# Tuning a helical minibinder against a homoprotocatechuate isomerase/decarboxylase

The surface covered by the binder had two parts: a stretch of loop and short helix presenting proline, alanine, leucine and valine around an aspartate, and a neighbouring patch formed by a tyrosine, a valine and a serine. It belonged to the homoprotocatechuate catabolism bifunctional isomerase/decarboxylase from Actinomycetes, of which the sequence below may be a single domain.

Target sequence: MRLARIATPTGPRPVVQDGDVWAVVVDHHSPGLERTGETHPVDGARLLAPCEPRVVLGMAHNSGPADRLVPPQAFTKSARTVVGPGEPVRLDPAAGKVVVEGELAIVIARTARHLTPEQVPGVILGWTVGNDVTAYEQSALDDKFTQSKNGDGFTPLGPWIETDLAVAGVADLAIDVQVDGATQAEASTSGLAWDVVEQLVYLTSHLTLGPGDVVLTGSPGTSAHVVPGQTSAITIEGIGTLTNPIV

Starting binder, 92 residues: NVFEEAEKLTDEQKKIILEIIKEAAKDDDVKKEFEEIGIDPDDKDLDEMMEKFKDHKKEFRKNSEDDDSKFFKMDRLNDILLRLIKLAKALQ

Backbone model:
């Protein structure tokens, strides 16, 4: 299933795709995805970020096999930086070199703390495309990743949440990062040093994740430099394409 | 800077880091990643290994300035080495 949020004249709506329509649901976490009876055409709908996380975490040191030499590390993306499909990533002139990072994003289904490996599949709502935008030159002086990771629009998410991939089904998904229609990086989720299970066990050993929270799983060589006036497009196999203008 | 931090290591700390790198490089994919950035995981001397890495990093900048993928990999593995050095210092 594809879970999304769409803009309507009377406000945002949580929806599920049903053929050629977005069917409005009570909420993405409601049992059985209870429908309200309201529908909108899929064609021409304006997609929003597919969730409204209270917490967004990114995995550091999860880009290739040598990363297992050190413990995993997480950093915070502010929920305020989340933007949806077509919404701008805003670069300050003083930011220096900025990169986009194409990442598989985990969307959390329910409250999770101290997970065992066997419990991990049961706390995942689904998967979306994430863009871990980074002011890369600032990161040289930013040990905490606050300034470098949290500029305006620095957390694009979308286009929807794909629910029909099992944890094993996301182990080897192609990731393509394009800037202005030209591929800049191609890789696979198989390049992540720490798998989804390991990441959620690690994170929930330190903190609680809740419904709608997001984990950006790492960029397995899926980075590209961007400047104002360009457009990024990140495609993950089996999920979709997330497109954002850079301003 | 990773080179300055490496110079501050004791001989015991240097030996620990070499053994960690050598053990990890038994995985062929890890070995390939190190070799791509000019690190020979079979070097017996951390100072020599770091000097080769420093020289390779200079040559990479001259020859691959516009290759974003290789630049990001070099920078990532430089950070991994810096964190290994910090861990070795904390354990001593």
């Amino acid at each position: 299933m594809r879970l999304a949020r769409i803009a309507t004249p009377t406000g945002p709506r949580p929806v599920v795709q049903d053929g050629d329509v977005w069917a409005v649901v009570v909420d993405h976490h409601s049992p059985g995805l209870e429908r309200t009876g309201e529908t909108h055409p899929v064609d021409g709908a304006r997609l929003l970020a597919p969730c409204e996380p209270r917490v967004v975490l990114g995995m550091a040191h999860n880009s290739g096999p040598a990363d297992r030499l050190v413990p995993p590390q997480a950093f915070t993306k502010s929920a305020r930086t989340v933007v949806g499909p077509g919404e701008p990533v805003r670069l300050d002139p003083a930011a220096g070199k900025v990169v986009v990072e194409g990442e598989l994003a985990i969307v959390i289904a329910r409250t999770a703390r101290h997970l065992t490996p066997e419990q991990v599949p049961g706390v995942i709502l689904g998967w979306t495309v994430g863009n871990d935008v980074t002011a890369y030159e600032q990161s040289a002086l930013d040990d905490k990743f606050t300034q470098s990771k949290n500029g305006d629009g620095f957390t694009p998410l979308g286009p929807w949440i794909e629910t029909d991939l099992a944890v094993a089904g996301v182990a080897d998904l192609a990731i393509d990062v394009q800037v202005d229609g030209a591929t800049q990086a191609e890789a696979s989720t198989s390049g992540l040093a720490w798998d989804v299970v390991e990441q959620l066990v690690y994170l929930t050993s330190h903190l609680t994740l809740g419904p709608g929270d997001v984990v950006l799983t790492g960029s397995p060589g899926t980075s590209a430099h961007v400047v104002p006036g360009q457009t990024s497009a990140i495609t993950i196999e089996g999920i979709g394409t997330l497109t954002n203008p850079i301003v | 800077n990773v080179f300055e931090e490496a110079e501050k290591l004791t001989d015991e700390q240097k030996k620990i880091i070499l053994e960690i790198i050598k053990e990890a490089a038994k995985d062929d994919d890890v070995k390939k990643e190190f070799e791509e950035i000019g690190i020979d995981p079979d070097d017996k001397d951390l100072d020599e290994m770091m000097e080769k890495f420093k020289d390779h990093k200079k040559e990479f900048r001259k020859n691959s300035e516009d290759d974003d993928s290789k630049f990001f990999k070099m920078d990532r593995l430089n950070d991994i080495l810096l964190r290994l050095i910090k861990l070795a210092k904390a354990l001593q």

All structures here were models, and every effect on binding was computed from them rather than measured.

The binder's second and third helices met the target's Gly64, Pro65, Ala66 and Leu69. Its fifth helix ran from the target's Val99, Tyr136 and Ser223, past Asp67, to His61 and Val70. In each round, a script made substitutions in the best design so far, called the reference, and the variant was compared with it.

## Round 1: L77R

L77R left predicted binding essentially unchanged. Leu77, in the binder's fifth helix, had only grazed the target's Ala66, and arginine found no lasting partner. Nearby, the binder's Arg83 gained a salt bridge to the target's Asp67 while Ile80 lost some packing, changes that may have offset each other. The starting design remained the reference.

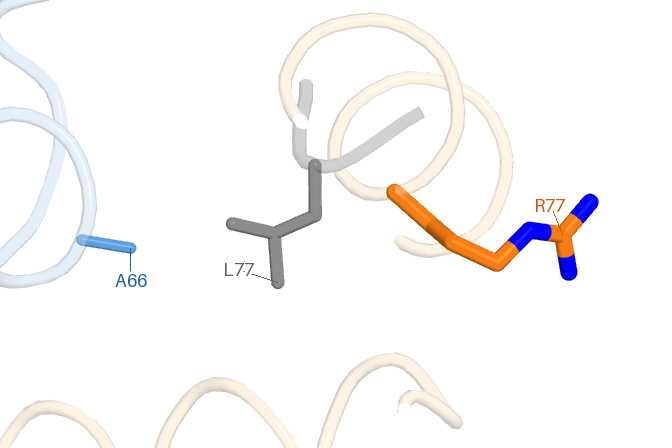
L77R beside the target's Ala66, with the old side chain in gray, the new one in orange and target residues in blue. Here and below, any dashes link polar atoms that lie close in one sampled model; some don't hold up in repeat predictions, and the text doesn't count them.

## Round 2: D68E, F72K, R76M and L84M

With D68E, F72K, R76M and L84M, the binder was predicted to bind far more weakly, and it could not be placed reliably. Its Phe72 had packed against the target's Val99, Tyr136 and Ser223, and its Arg76 had paired with Asp67. Putting a charge on the first patch and removing the second pairing were plausible causes, although neither was isolated.

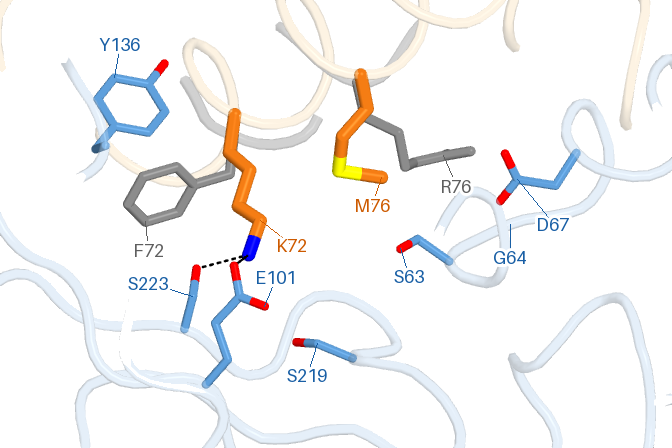
F72K and R76M among target residues including Ser63, Asp67, Tyr136 and Ser223.

## Round 3: R83Y

The R83Y variant was predicted to bind more tightly. Arginine, late in the fifth helix, had hydrogen-bonded to the target's His61 and Gln73. Tyrosine instead packed against Val70 and Pro71, while the binder's Phe34 picked up the target's Ala66. A broad ring probably suited this nonpolar ledge better than a flexible, charged chain. R83Y was carried forward.

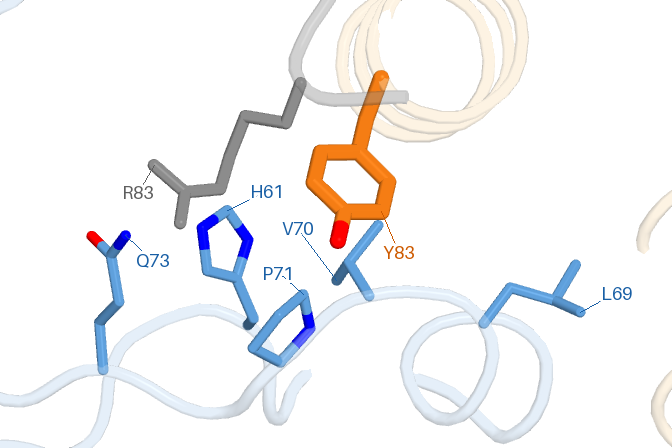
R83Y with the target's His61, Leu69, Val70, Pro71 and Gln73.

## Round 4: L84Y

L84Y, one position along, gave a design predicted to bind more weakly. Leucine had just brushed the target's Leu69, whereas tyrosine packed on it and hydrogen-bonded to its backbone. However, the binder's Phe34 lost the target's Ala66. The bulky ring may have disturbed the surrounding fit, and the substitution was dropped.

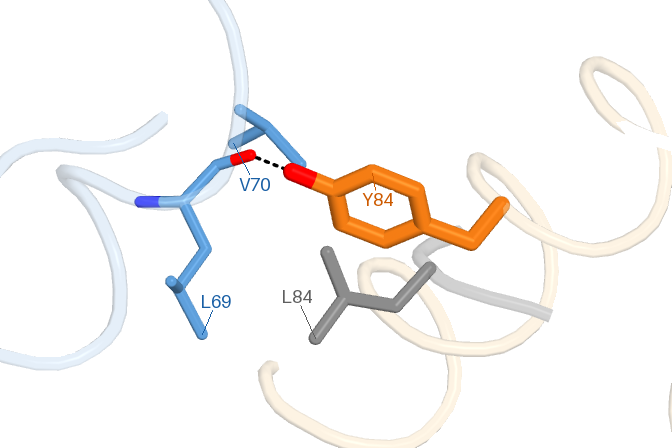
L84Y next to the target's Leu69 and Val70.

## Round 5: I20K and N78T

Together, I20K and N78T tightened predicted binding. Their own contacts did not explain why: binder position 20, in the second helix, skimmed the target's Leu69 before and after, and position 78 had no regular partner. Elsewhere, the binder's Ile80 and Tyr83 shifted onto the target's His61, giving up Ala66 and Pro71 respectively, and Tyr83 hydrogen-bonded to Gln73. Both substitutions entered the reference.

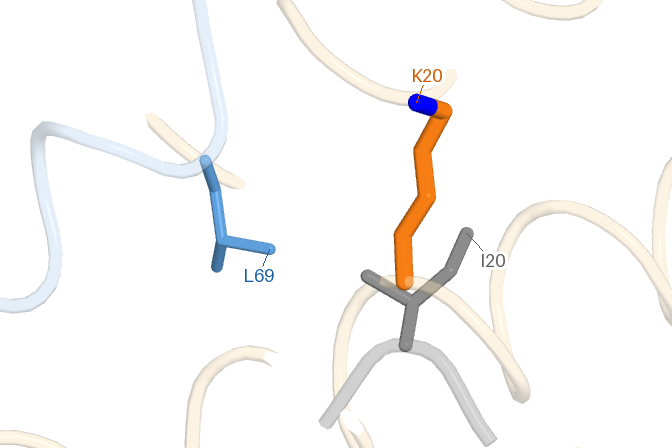
I20K near the target's Leu69.

## Round 6: I21N, V30A, E33K and L84K

Predicted binding became far weaker with I21N, V30A, E33K and L84K, and no dependable pose emerged. In the binder's third helix, Val30 had covered the target's Pro65 and Ala66, and Glu33 had hydrogen-bonded to the Ala66 backbone. Alanine offers less surface, and lysine cannot accept that bond. The polar replacements beside the target's Leu69 and Val70 may also have contributed.

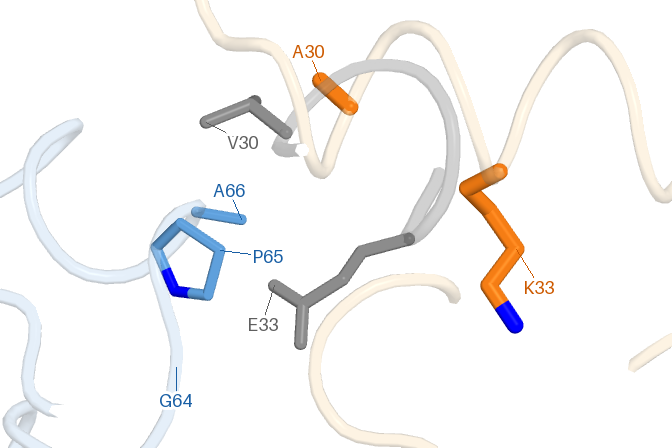
E33K and V30A, with the variant laid onto the earlier design's pose, by the target's Gly64, Pro65 and Ala66.

## Round 7: D68L, L77F, Y83L and L87E

The combination of D68L, L77F, Y83L and L87E was predicted to bind about as tightly as the reference. The binder's Leu68 added the target's Ala224 to an existing His225 contact, and Phe77 stayed marginal. Leu83 kept the target's His61 and Val70 but lost the hydrogen bond to Gln73, while Glu87 let go of Val70 and Pro71. Gains and losses may have cancelled, and nothing was kept.

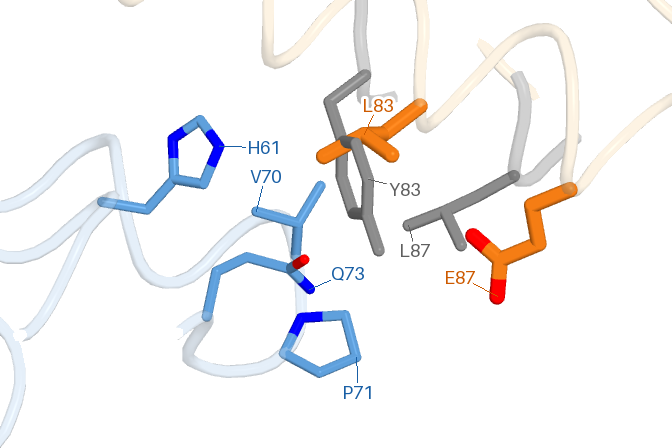
Y83L and L87E with the target's His61, Val70, Pro71 and Gln73.

## Round 8: K20N, L77V, I80L and L87K

A variant carrying K20N, L77V, I80L and L87K was predicted to bind much more weakly. The binder's Leu80 exchanged the target's Leu69 for Ala66, Val77 and Lys87 made no stable contact, and Asn20 remained peripheral. Glu33 also slipped off the target's Pro65. Since position 87 had lost its packing in round 7 without a net penalty, that loss alone was an unconvincing explanation.

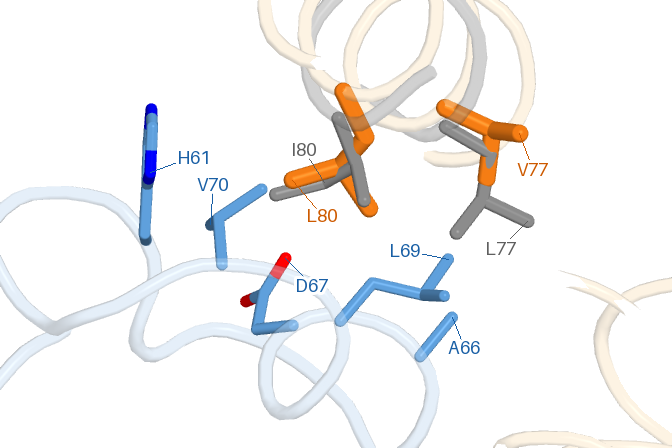
I80L and L77V with the target's His61, Ala66, Asp67, Leu69 and Val70.

## Round 9: F72H and R76K

F72H and R76K sharply weakened predicted binding and left the binder's placement uncertain. Histidine is smaller and more polar than the phenylalanine that had lain against the target's Val99, Tyr136, Ser223 and His225. Lysine keeps the charge but lacks arginine's flat, forked head for engaging the target's Asp67. Either difference could have mattered.

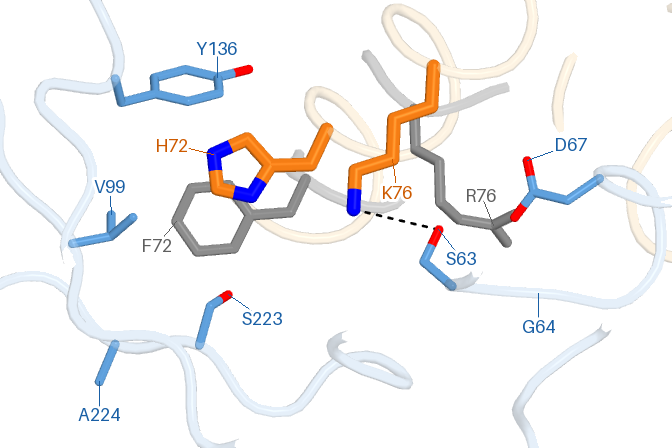
F72H and R76K amid target residues including Ser63, Asp67, Val99, Tyr136 and Ser223.

## Round 10: E33M, F71E, D75T and R76S

The design with E33M, F71E, D75T and R76S was expected to bind far more weakly, with no trustworthy model of the complex. The binder's Phe71 and Asp75 had both engaged the target's Tyr136, Glu33 had bonded to the Ala66 backbone, and Arg76 had paired with Asp67. Methionine and serine could not reproduce those last interactions, but too much changed to single out a cause.

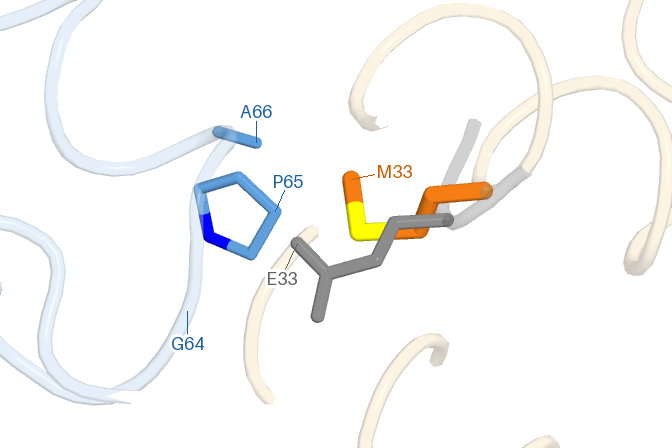
E33M beside the target's Gly64, Pro65 and Ala66.

## Round 11: D75L and L77R

Pairing D75L with L77R made predicted binding much weaker, and the binder had no convincing pose. Leucine could not replace the hydrogen bond from the binder's Asp75 to the target's Tyr136. L77R had been neutral alone, which cast suspicion on D75L, but that was on an earlier reference. The bond had also vanished in round 7 without a net penalty, so its absence was probably not the whole story.

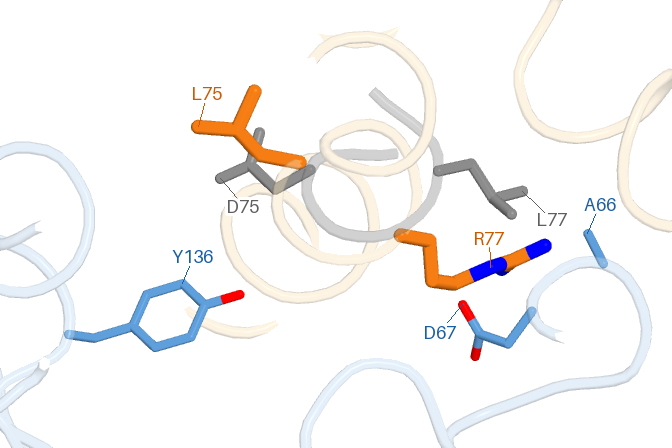
L77R and D75L with the target's Ala66, Asp67 and Tyr136.

## Round 12: K20W, E33M, F72Y and L77G

K20W, E33M, F72Y and L77G produced a binder predicted to bind far more weakly, whose position could not be established. Methionine removed the side chain that had bonded to the target's Ala66 backbone, and tyrosine added a hydroxyl to the ring facing Val99 and Tyr136. Glycine may also have loosened the fifth helix, while tryptophan put bulk where lysine had scarcely reached the target's Leu69.

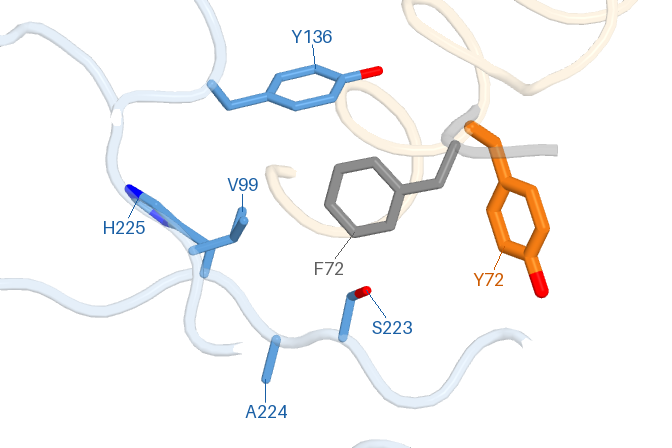
F72Y with the target's Val99, Tyr136, Ser223, Ala224 and His225.

## Round 13: I21L and Q92N

Predicted binding held level after I21L and Q92N. Binder position 21 only skirted the target's Leu69 with either side chain, and the terminal residue stayed uninvolved. The binder's Ile80 and Tyr83 moved from the target's His61 toward Ala66 and Pro71, suggesting that these arrangements were comparable. The reference stayed as it was.

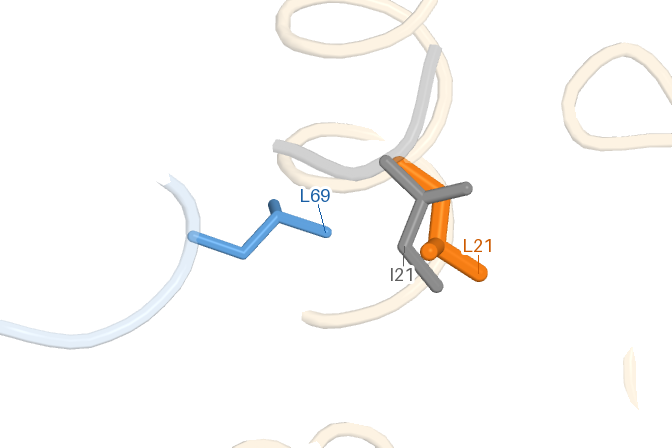
I21L near the target's Leu69.

## Round 14: F34Q and L77F

With F34Q and L77F, the binder was predicted to bind much more weakly. Its third-helix Phe34 had packed on the target's Ala66 and Leu69, which glutamine hardly reached. Phe77 now covered those residues, but the binder's Val30 and Glu33 lost packing, and Glu33 came close to the target's like-charged Asp67. Losing Phe34 may have unseated the third helix, although F34Q was not tested alone.

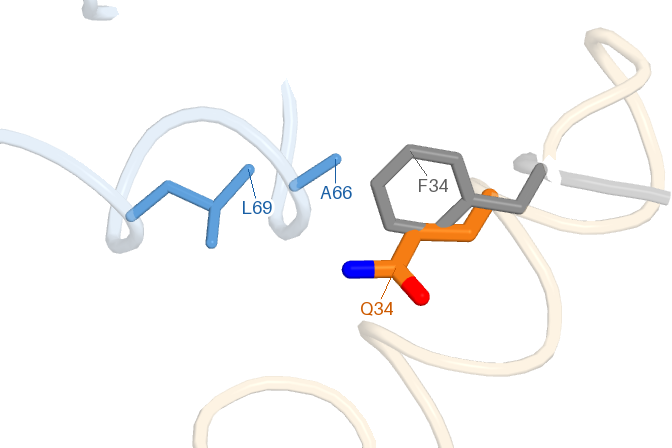
F34Q with the target's Ala66 and Leu69.

## Round 15: L84M

L84M made no appreciable difference to predicted binding. Methionine packed on the target's Leu69 where leucine had packed on Val70, and the binder's Ile80 and Glu33 shed some packing. Compared with tyrosine in round 4, a flexible nonpolar chain of similar size to leucine seemed easier to accommodate. Leu84 was retained.

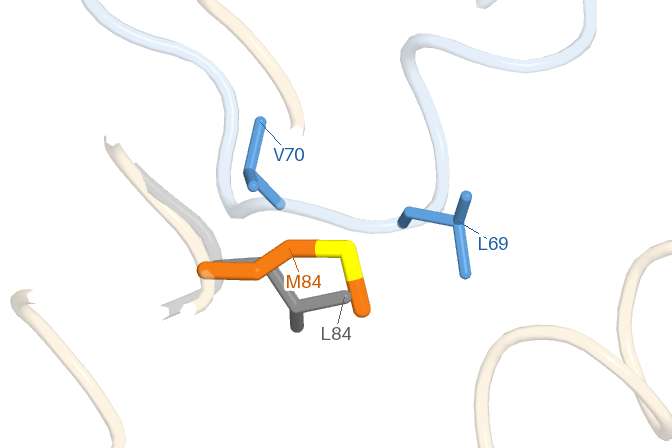
L84M beside the target's Leu69 and Val70.

## Round 16: L77K

The L77K variant was predicted to bind more weakly. Lysine gave up leucine's light touch on the target's Ala66 and Asp67. The binder's Asp75, Arg76 and Ile80 also lost contacts, although others formed elsewhere. The effect was probably indirect, and because arginine had been neutral here on the starting design, charge alone did not explain it. Leu77 stayed.

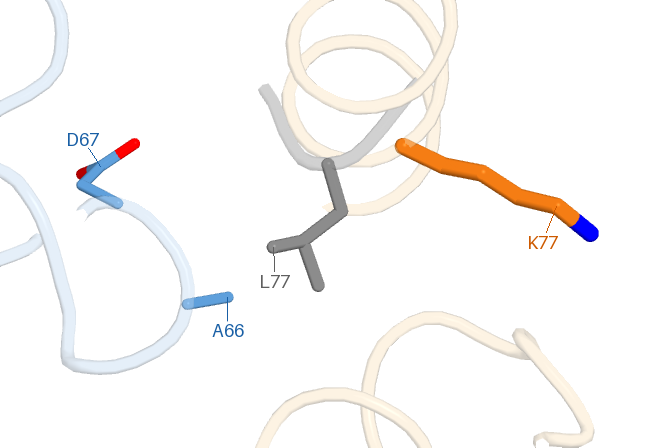
L77K near the target's Ala66 and Asp67.

## Round 17: I21L, F71Y, F72Y and R76K

I21L, F71Y, F72Y and R76K, all chemically conservative, gave far weaker predicted binding. The binder's Tyr71 drew back from the target's Tyr136, and Tyr72 kept Val99 and Tyr136 but lost Ser223 and His225. Lys76 hydrogen-bonded to the target's Ser63 instead of pairing with Asp67. A new salt bridge from the binder's Asp68 to the target's Lys97 evidently did not compensate. I21L had been part of a neutral pair, making the other substitutions likelier causes.

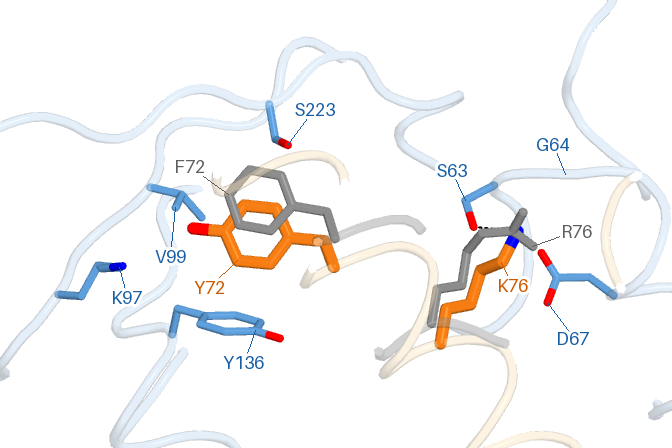
F72Y and R76K with target residues including Ser63, Asp67, Lys97, Val99 and Tyr136.

## Round 18: D29N, D68L, S69A and K73L

The variant with D29N, D68L, S69A and K73L was predicted to bind more tightly. In the binder's fifth helix, Asp68 had packed only on the target's His225, whereas leucine also reached Val99 and Ala224, extending the nonpolar cover beside the binder's Phe72. The binder's Asn29 kept its contact with Pro65, and its Ala69 and Leu73 had no steady target partners, though both suit helices. The gain came despite losing the hydrogen bond from Asp75 to the target's Tyr136. D68L was an appealing explanation but was never isolated. All four were kept.

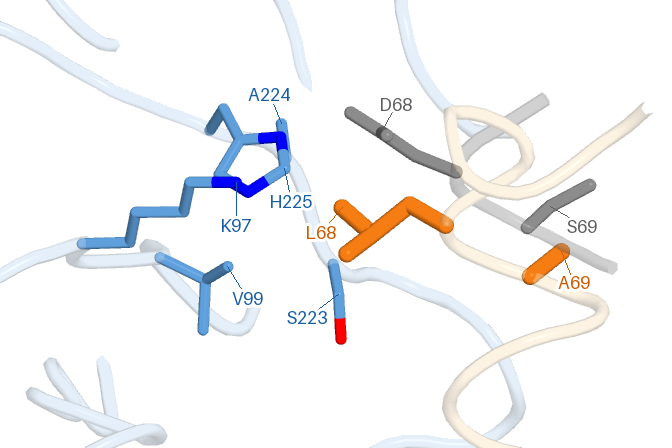
D68L and S69A with the target's Lys97, Val99, Ser223, Ala224 and His225.

## The resulting design

Round 18 gave the best design, carrying I20K, D29N, D68L, S69A, K73L, N78T and R83Y. It was predicted to bind far more tightly than the starting binder, and its interface was modelled with confidence.

Final sequence: NVFEEAEKLTDEQKKIILEKIKEAAKDDNVKKEFEEIGIDPDDKDLDEMMEKFKDHKKEFRKNSEDDLAKFFLMDRLTDILLYLIKLAKALQ

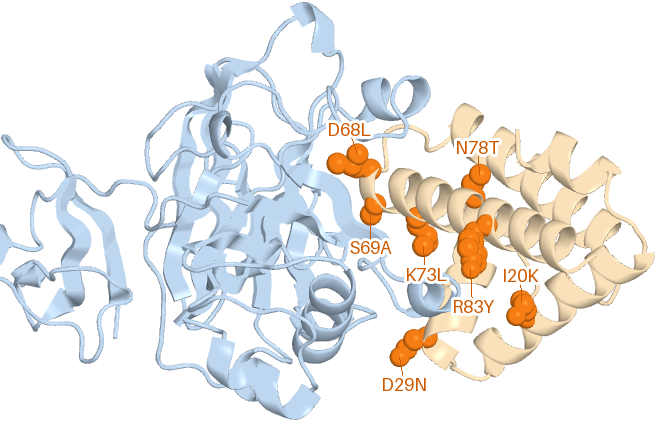
The whole final complex, with the target in pale blue, the binder in pale orange and side chains that differ from the start as orange spheres.

## What this target wants from a binder

The predictions favored nonpolar cover on both parts of the site. On one, the binder's Leu68, Phe71 and Phe72 covered the target's Val99, Tyr136 and Ser223 through His225. On the other, its Ala24, Val30, Phe34 and Ile80 gathered around the target's Pro65, Ala66, Leu69 and Val70. Tyrosine at binder position 83, against the target's Val70 and Pro71, was the only gain traced to a single substitution.

The models also favored keeping the binder's Glu33 on the target's Ala66 backbone and its Arg76 paired with Asp67. Every variant altering Glu33, Phe34, Phe71, Phe72 or Arg76 was predicted to bind far more weakly, even with close chemical relatives, though always alongside other substitutions.

Binder position 84 was best left as leucine or methionine, and position 77 as leucine. The predictions argued against tyrosine at 84, lysine at 77 and more polar replacements for the phenylalanines, and an extra hydrogen bond or salt bridge was no guarantee of improvement.